Researcher: How does a small protein hold on to a surface where exposed hydrophobic side chains and an open strand edge lie among charged residues? That is the problem at this site on a bacterial cytidyltransferase-like domain-containing protein.

The target sequence is: MKKIVITSGYFNPLHIGHVNLMREAKKLGDFLLVIVNNDQQVKIKGSIPFMNEKERIEIVKDIKHVDAVFLSIDEDKSIARSLVVIAGQYKGEFYFAKGGDRNADNIPEEEKKVCKKFNIKVVNGVGGNKVQSSSGLLGQIKIENV

The starting minibinder, 66 residues long, is: NEQEKKQRKARKELRKLFKEFDKALEDIEKYSKLGDEEKAKKAYQKFLKTLEQIAENAPPFFYEKQ

Folding the sequences together gives this model.
């Protein structure tokens, strides 16, 4: 059965942590689908778009490990409705890959419910086991032997 | 442009469909707890129909690598 891996992000802007997540997420299955948060969600988060959603989609599409991109249809901070759409469009085993940086992923309750309902397996810590977050390099560098 | 117009139209329809989707899920849980098998089954059928309709409106948001 096809293993469909889903991950998500704002990619505003894209950085190496995102690429590491996608690389490691692809290893979990056969097909990597990346949900890109839309411009409305950037505003809701209180951020300023570095690039609009069309540009962010094009950049993510060109990343080696990415097989498909989905522009989020959600109008809140979650991607729960986007997960419903993806679970309805594809047939296979679904994995939801979450990164493990210092802002460790707290999955919104709505996303947890969808994952349970559609048997989407959440995999935490993807990409985080190999590298430090870029924020650790700028403010407080985390050194393993310190 | 044409893709953006399709996306706006689809978002509008998906808002309506997700209201129906949410209601159907609530009804499934409600009638299952009440033991009302016929209403729970009817709610489940509505859930499946709504999910199909959601899928019909999803294509404008997918971008596949060539």
């Amino acid at each position: 059965m096809k293993k469909i891996v889903i991950t998500s992000g704002y990619f505003n802007p894209l950085h190496i942590g995102h690429v590491n997540l996608m690389r490691e997420a692809k290893k979990l299955g056969d097909f990597l689908l990346v949900i890109v948060n839309n411009d409305q969600q950037v505003k809701i988060k209180g951020s300023i778009p570095f690039m609009n959603e069309k540009e962010r989609i094009e950049i993510v599409k060109d990343i080696k490990h990415v097989d498909a991109v989905f522009l989020s249809i959600d109008e809140d901070k979650s991607i729960a409705r986007s997960l419903v759409v993806i679970a309805g469009q594809y047939k296979g085993e679904f994995y939801f890959a979450k990164g493990g940086d210092r802002n460790a992923d707290n999955i919104p309750e709505e996303e947890k419910k969808v994952c349970k309902k559609f048997n989407i397996k959440v995999v935490n810590g993807v990409g985080g086991n190999k590298v430090q977050s870029s924020s650790g390099l700028l403010g407080q560098i985390k050194i393993e032997n310190v | 442009n044409e893709q953006e117009k399709k996306q706006r139209k689809a978002r509008k329809e998906l808002r309506k469909l997700f209201k129906e989707f949410d209601k159907a899920l609530e009804d499934i849980e409600k009638y299952s707890k009440l033991g009302d098998e016929e209403k729970a089954k009817k709610a489940y059928q509505k859930f499946l129909k709504t999910l199909e309709q959601i899928a019909e409106n999803a294509p404008p948001f997918f971008y596949e690598k060539q």

Modeller: The binder sets two helices against the target and pairs a short strand with the backbone of target Val69. Everything said here about structures and binding outcomes comes from computed predictions, not from measurements. Each variant is made from the best design so far, the working design, and compared with it.

Researcher: What does Q7W/L51I/K65V do? In the binder's first helix, Gln7 grazes target Leu71, and in its second, Leu51 rests on target Phe118. Its tail residue Lys65 touches target Asp62 and hydrogen-bonds to the target backbone at Ile63, Val66 and Asp67.

Modeller: Predicted affinity is much lower. Trp7 engages target Leu71 and Ile73, Ile51 stays on target Phe118, and Val65 holds only target Asp67. The binder shifts, its Leu14 leaves target Ile73, and its Phe61 loses a backbone hydrogen bond with target Leu71. These losses may outweigh the new contacts, but no single change can be blamed.

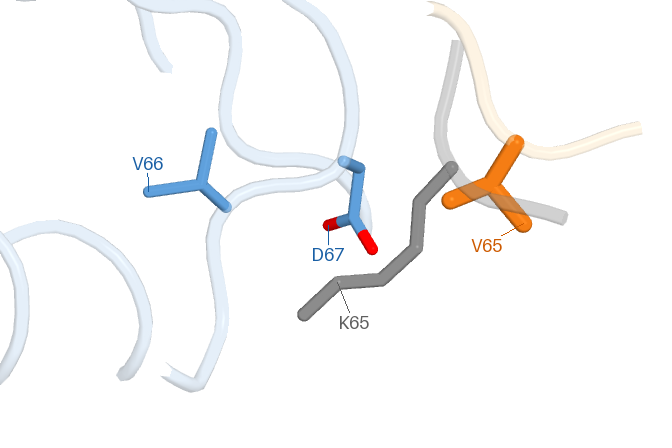
K65V near target Val66 and Asp67, with the old binder laid onto the new pose, the old side chain gray, the new one orange and target residues blue. Throughout, dashed lines are the polar contacts of just the one model drawn; a bond that most other predictions lack is treated as absent in the text.

Researcher: And L14E/A58S/K65N? Besides Lys65, this replaces binder Leu14, which lies against target Ile73, and second-helix Ala58, which brushes target Phe70, Val85 and Gln89.

Modeller: The combination is computed to be strongly unfavorable. No reliable pose emerges, so there are no contacts to interpret. Putting a charge against a hydrophobic isoleucine could be costly, though that change is not isolated.

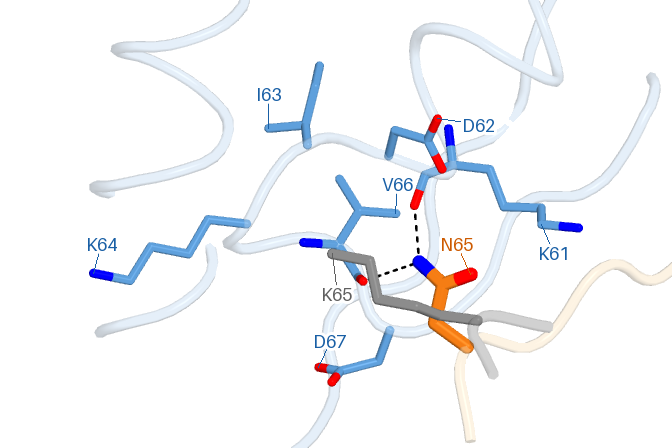
K65N with target residues Lys61 through Lys64, Val66 and Asp67.

Researcher: What about L51H/A58R/E64I? Binder Leu51 and Ala58 sit as before, and Glu64, in the binder's strand, lightly touches target Lys61, Asp67, Ala68 and Tyr90.

Modeller: This variant has lower predicted affinity. His51 hydrogen-bonds to the backbone of target Val84 and Gly88 and contacts Ala87 and Phe118 there. Arg58 meets target Val85, while Ile64 remains marginal. Burying polar groups on this nonpolar patch may cost more than the added contacts return.

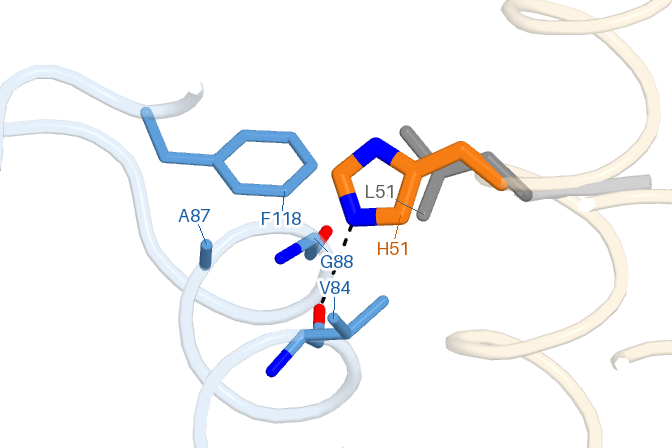
L51H among target Val84, Ala87, Gly88 and Phe118.

Researcher: How does Q7R fare, given the glutamine's faint contact with target Leu71?

Modeller: It is computed to be unfavorable, so the starting sequence remains the working design. Arginine skims the same target leucine, and the contacts do not explain the drop.

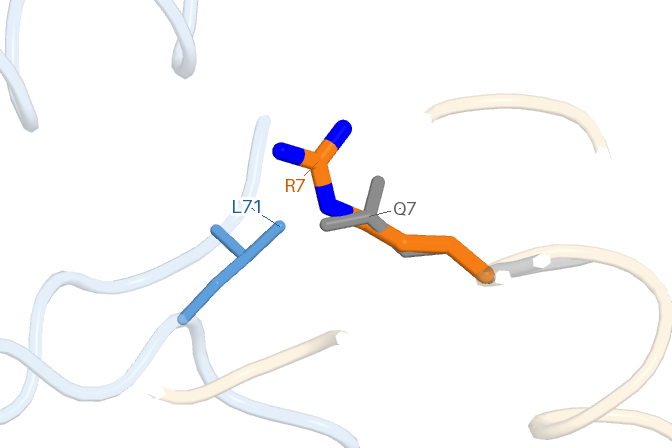
Q7R beside target Leu71.

Researcher: In the binder's second helix, Ala55 hydrogen-bonds through its backbone to target Gln89. What happens with A55V?

Modeller: Predicted affinity is higher, and this becomes the working design. Val55 nestles against target Gly88 and Gln89 in place of that hydrogen bond. Binder Ala58 gains contact with target Val85 as binder Phe18 loses it. Glycine has no side chain and leaves a hollow on a helix, which the larger valine probably fills better than alanine.

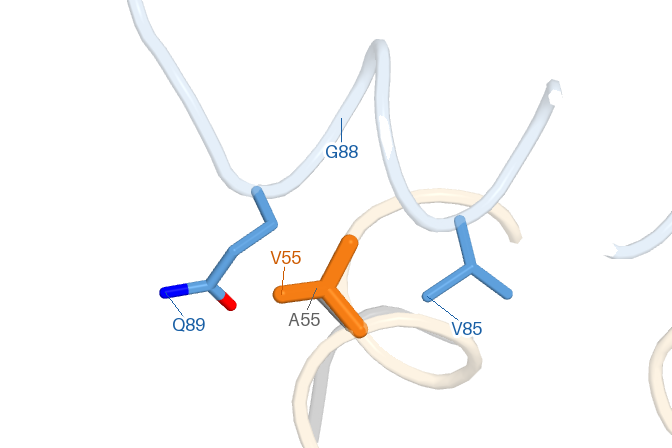
A55V with target Val85, Gly88 and Gln89.

Researcher: On that background, what does Q7W do alone, replacing the glutamine at the fringe of target Leu71?

Modeller: It gives much lower predicted affinity. Trp7 finds no lasting partner, and the binder shifts. Despite new packing elsewhere, its Leu14 contact and Phe61 backbone bond disappear again, along with the salt bridge from binder Asp22 to target Arg81. Taken with Q7R, this suggests that larger side chains suit position 7 poorly.

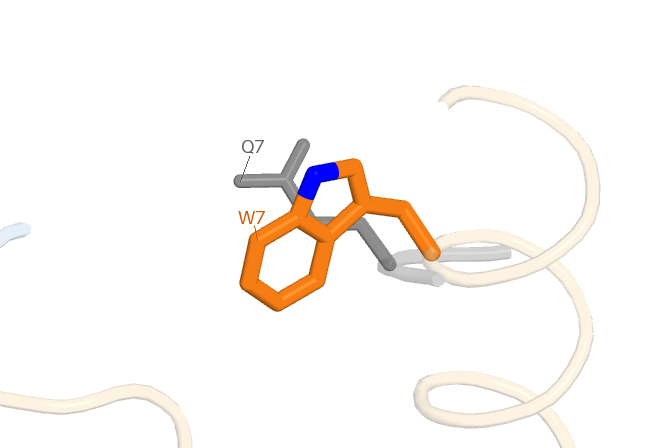
Q7W, with the old binder laid onto the new pose and no target residue near enough to draw.

Researcher: Consider R15L/F21M/Y63T. In the binder's first helix, Arg15 forms a salt bridge with target Glu75 and Phe21 leans on target Val84. In its strand, Tyr63 contacts target Ile57 and Val69 and pairs with the latter's backbone.

Modeller: Together they are computed to be very unfavorable. Leu15 only grazes target Arg81, Met21 keeps target Val84, and Thr63 touches target Ala68 instead of the tyrosine's partners. Binder Asp22 also loses its salt bridge. Giving up charge pairing and strand pairing at once is a plausible cause, though their shares cannot be separated.

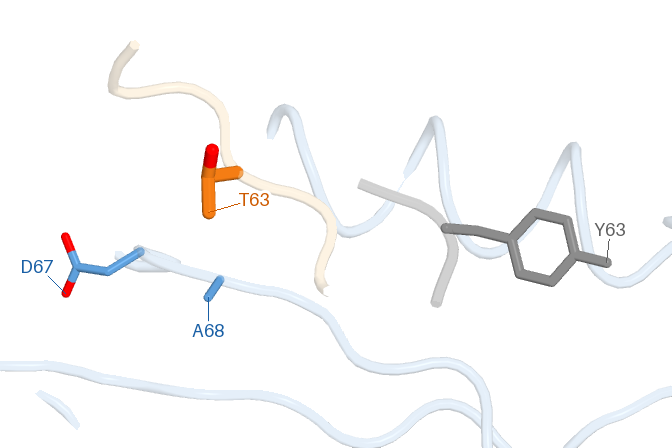
Y63T near target Asp67 and Ala68, with the old binder laid onto the new pose.

Researcher: What comes of L25D/E56K/P59Q? Leu25, in the binder's first helix, lies against target Lys117, while Glu56 and Pro59 in its second have no consistent partners.

Modeller: The set is computed to be favorable and joins A55V in the working design. Asp25 keeps the contact with target Lys117 and adds a salt bridge, Gln59 hydrogen-bonds to target Gln89, and Lys56 stays unengaged. Binder Ala58 also gains packing against target Phe70. Giving polar target residues complementary partners probably helps, but the credit belongs to the changes together.

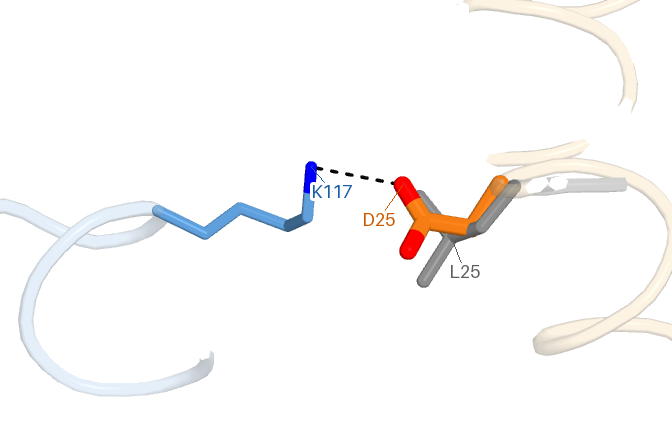
L25D beside target Lys117.

Researcher: And F21L/K41A/K65P? Binder Phe21 now touches target Val84 and Phe118, second-helix Lys41 has no regular partner, and binder Lys65 touches target Asp62 and bonds to the nearby target backbone.

Modeller: Predicted affinity is about the same, so the working design stays. Leu21 scarcely reaches target Val84, Ala41 remains free, and Pro65 rests on target Asp67 without the lysine's hydrogen bonds. The binder's Asp22 salt bridge goes too, suggesting that these interactions are dispensable here.

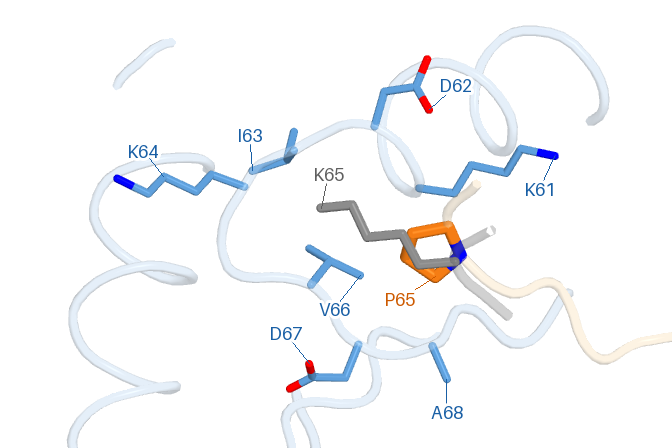
K65P with target Lys61 through Lys64 and Val66 through Ala68.

Researcher: Phe62, in the binder's strand, sits among target Leu33, Phe70, Val85, Ile86, Gln89 and Tyr90. Does F62Y matter?

Modeller: It is computed to be roughly neutral and is not kept. Tyrosine retains all those target neighbors except Ile86. The aromatic ring probably does the work in this largely hydrophobic pocket, with the hydroxyl merely tolerated.

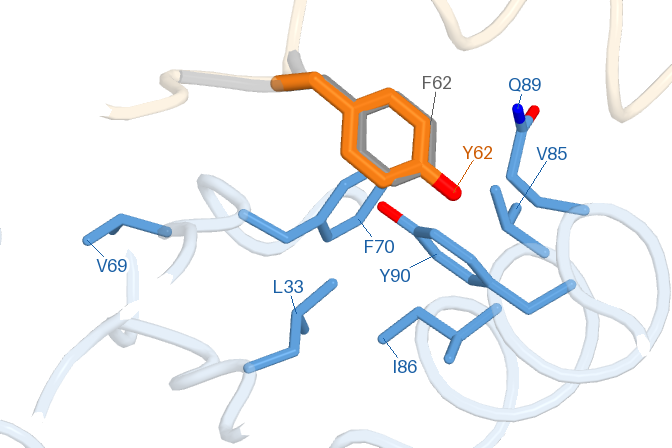
F62Y amid target Leu33, Val69, Phe70, Val85, Ile86, Gln89 and Tyr90.

Researcher: What about F21L by itself, removing the ring that meets target Val84 and Phe118?

Modeller: There is little difference in predicted affinity, and the phenylalanine stays. Leu21 just brushes target Val84, binder Asp22 loses its bridge to target Arg81, and binder Phe47 leaves target Lys117. Neither the ring nor that bridge appears essential, which points toward positions 15 or 63 in the R15L/F21M/Y63T result, although methionine is not tested alone.

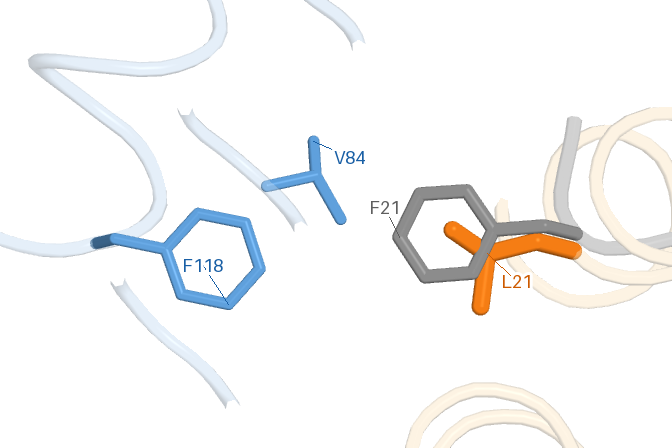
F21L near target Val84 and Phe118.

Researcher: Tyr44, in the binder's second helix, has no persistent target contact. How does Y44N turn out?

Modeller: Predicted affinity is essentially unchanged, and the change is left behind. Asn44 has no target partner either, which may be why. Binder Lys65 slips off target Asp62 at no apparent cost.

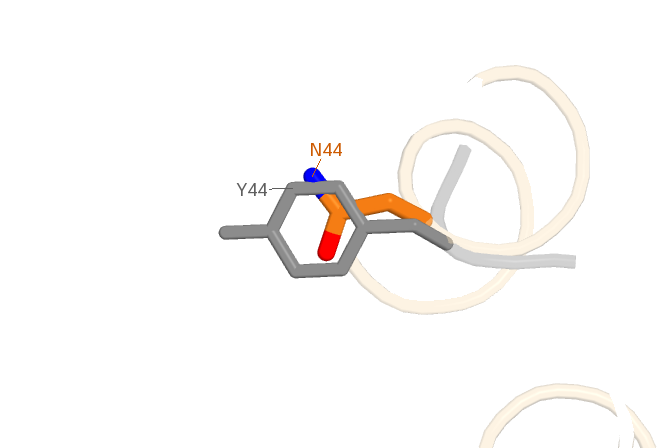
Y44N, with no target residue close enough to show.

Researcher: And L14M, where the binder's leucine lies against target Ile73?

Modeller: That is computed to be about neutral, so leucine is retained. Met14 covers the same target isoleucine, as might be expected of another hydrophobic side chain of similar size.

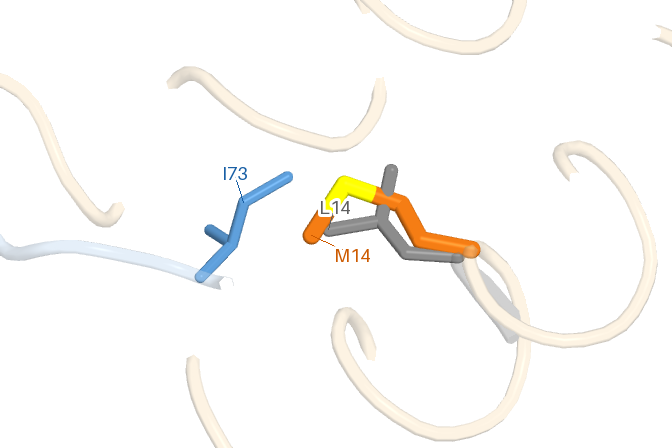
L14M beside target Ile73.

Researcher: What does R8A do? Arg8, in the binder's first helix, holds nothing steadily on the target.

Modeller: Predicted affinity hardly moves, and the working design stands. Ala8 is likewise unengaged, so this charge seems to contribute little. Binder Lys65 again loses its packing against target Asp62.

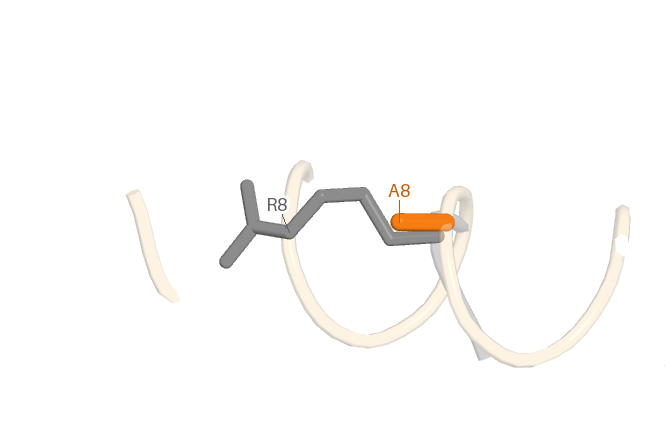
R8A, with no target residue within drawing distance.

Researcher: How about S32T/E38K/K65P? Binder Ser32 and Glu38, in the first and second helices, lack stable target contacts, while Lys65 has its hydrogen bonds to the target backbone.

Modeller: The variant is level with the working design in predicted affinity and is not adopted. Thr32 and Lys38 find no partners, Pro65 lies on target Asp67, and binder Arg15 and Tyr63 lose some packing. The helix changes are probably too peripheral to matter.

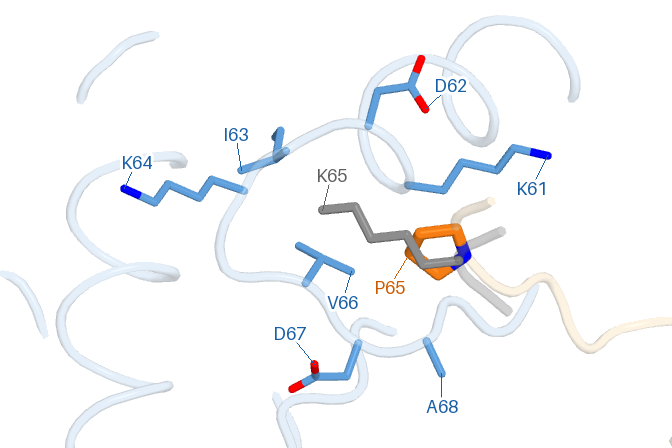
K65P from S32T/E38K/K65P, with target Lys61 through Lys64 and Val66 through Ala68.

Researcher: And K65P alone? The lysine touches target Asp62 and bonds to the target backbone at Ile63, Lys64, Val66 and Asp67.

Modeller: Predicted affinity is again similar, and lysine stays. Proline has no backbone NH to donate and makes none of those bonds, but it contacts target Lys61 and Asp67. Binder Tyr63 trades packing against target Val69 for Lys61. The new packing may compensate, or the tail's hydrogen bonds may be worth little in competition with water.

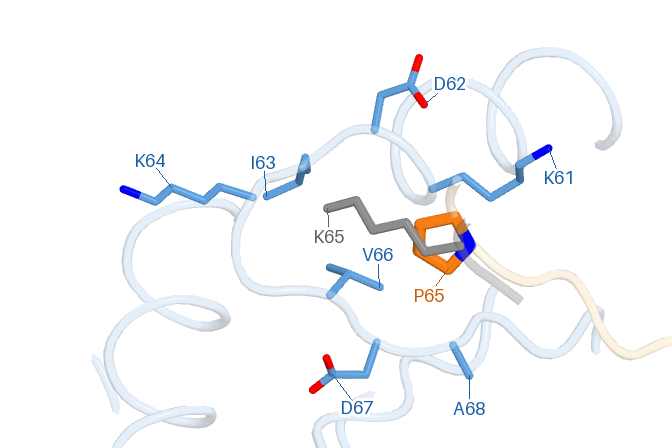
K65P alone, with target Lys61 through Lys64 and Val66 through Ala68.

Researcher: Which design is best overall?

Modeller: The one carrying L25D/A55V/E56K/P59Q, which has higher predicted affinity than the start and a confidently modelled interface.

Its sequence is: NEQEKKQRKARKELRKLFKEFDKADEDIEKYSKLGDEEKAKKAYQKFLKTLEQIVKNAQPFFYEKQ

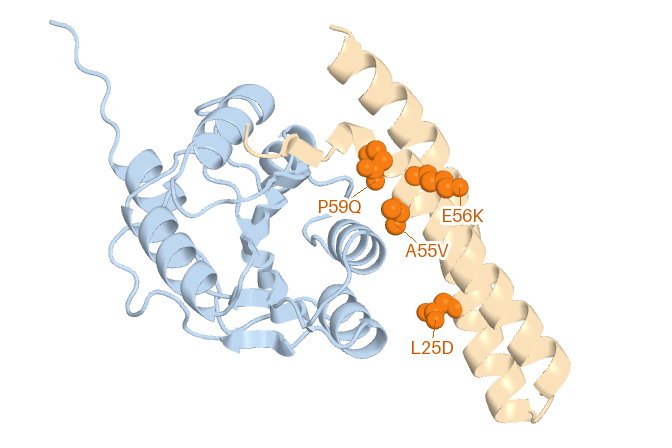
The whole final complex, with the target pale blue, the binder pale orange and side chains that differ from the start as orange spheres.

Researcher: So what does this target want from a binder?

Modeller: The predictions favor a hydrophobic center beside a paired strand. Binder position 62 takes an aromatic ring, phenylalanine or tyrosine, in the pocket around target Phe70 and Val85, while binder Phe61 and Tyr63 pair with the backbone of target Leu71 and Val69. Leucine or methionine at binder position 14 covers target Ile73, alongside binder Phe18, which is never varied. Binder Leu51 meets target Phe118, and valine is preferred to alanine at position 55, over target Gly88.

Around that center, they favor complementary polar groups: binder Arg15 with target Glu75, binder Asp25 with target Lys117, and binder Gln59 with target Gln89, each supported only by combined changes. Leucine at binder position 21 and proline at 65 are tolerated without predicted gain.

They argue against tryptophan or arginine at binder position 7. Less certainly, since those changes come in groups, they also disfavor polar or charged replacements at 14, 51 and 58, and giving up the binder's Arg15 salt bridge together with its Tyr63 strand pairing.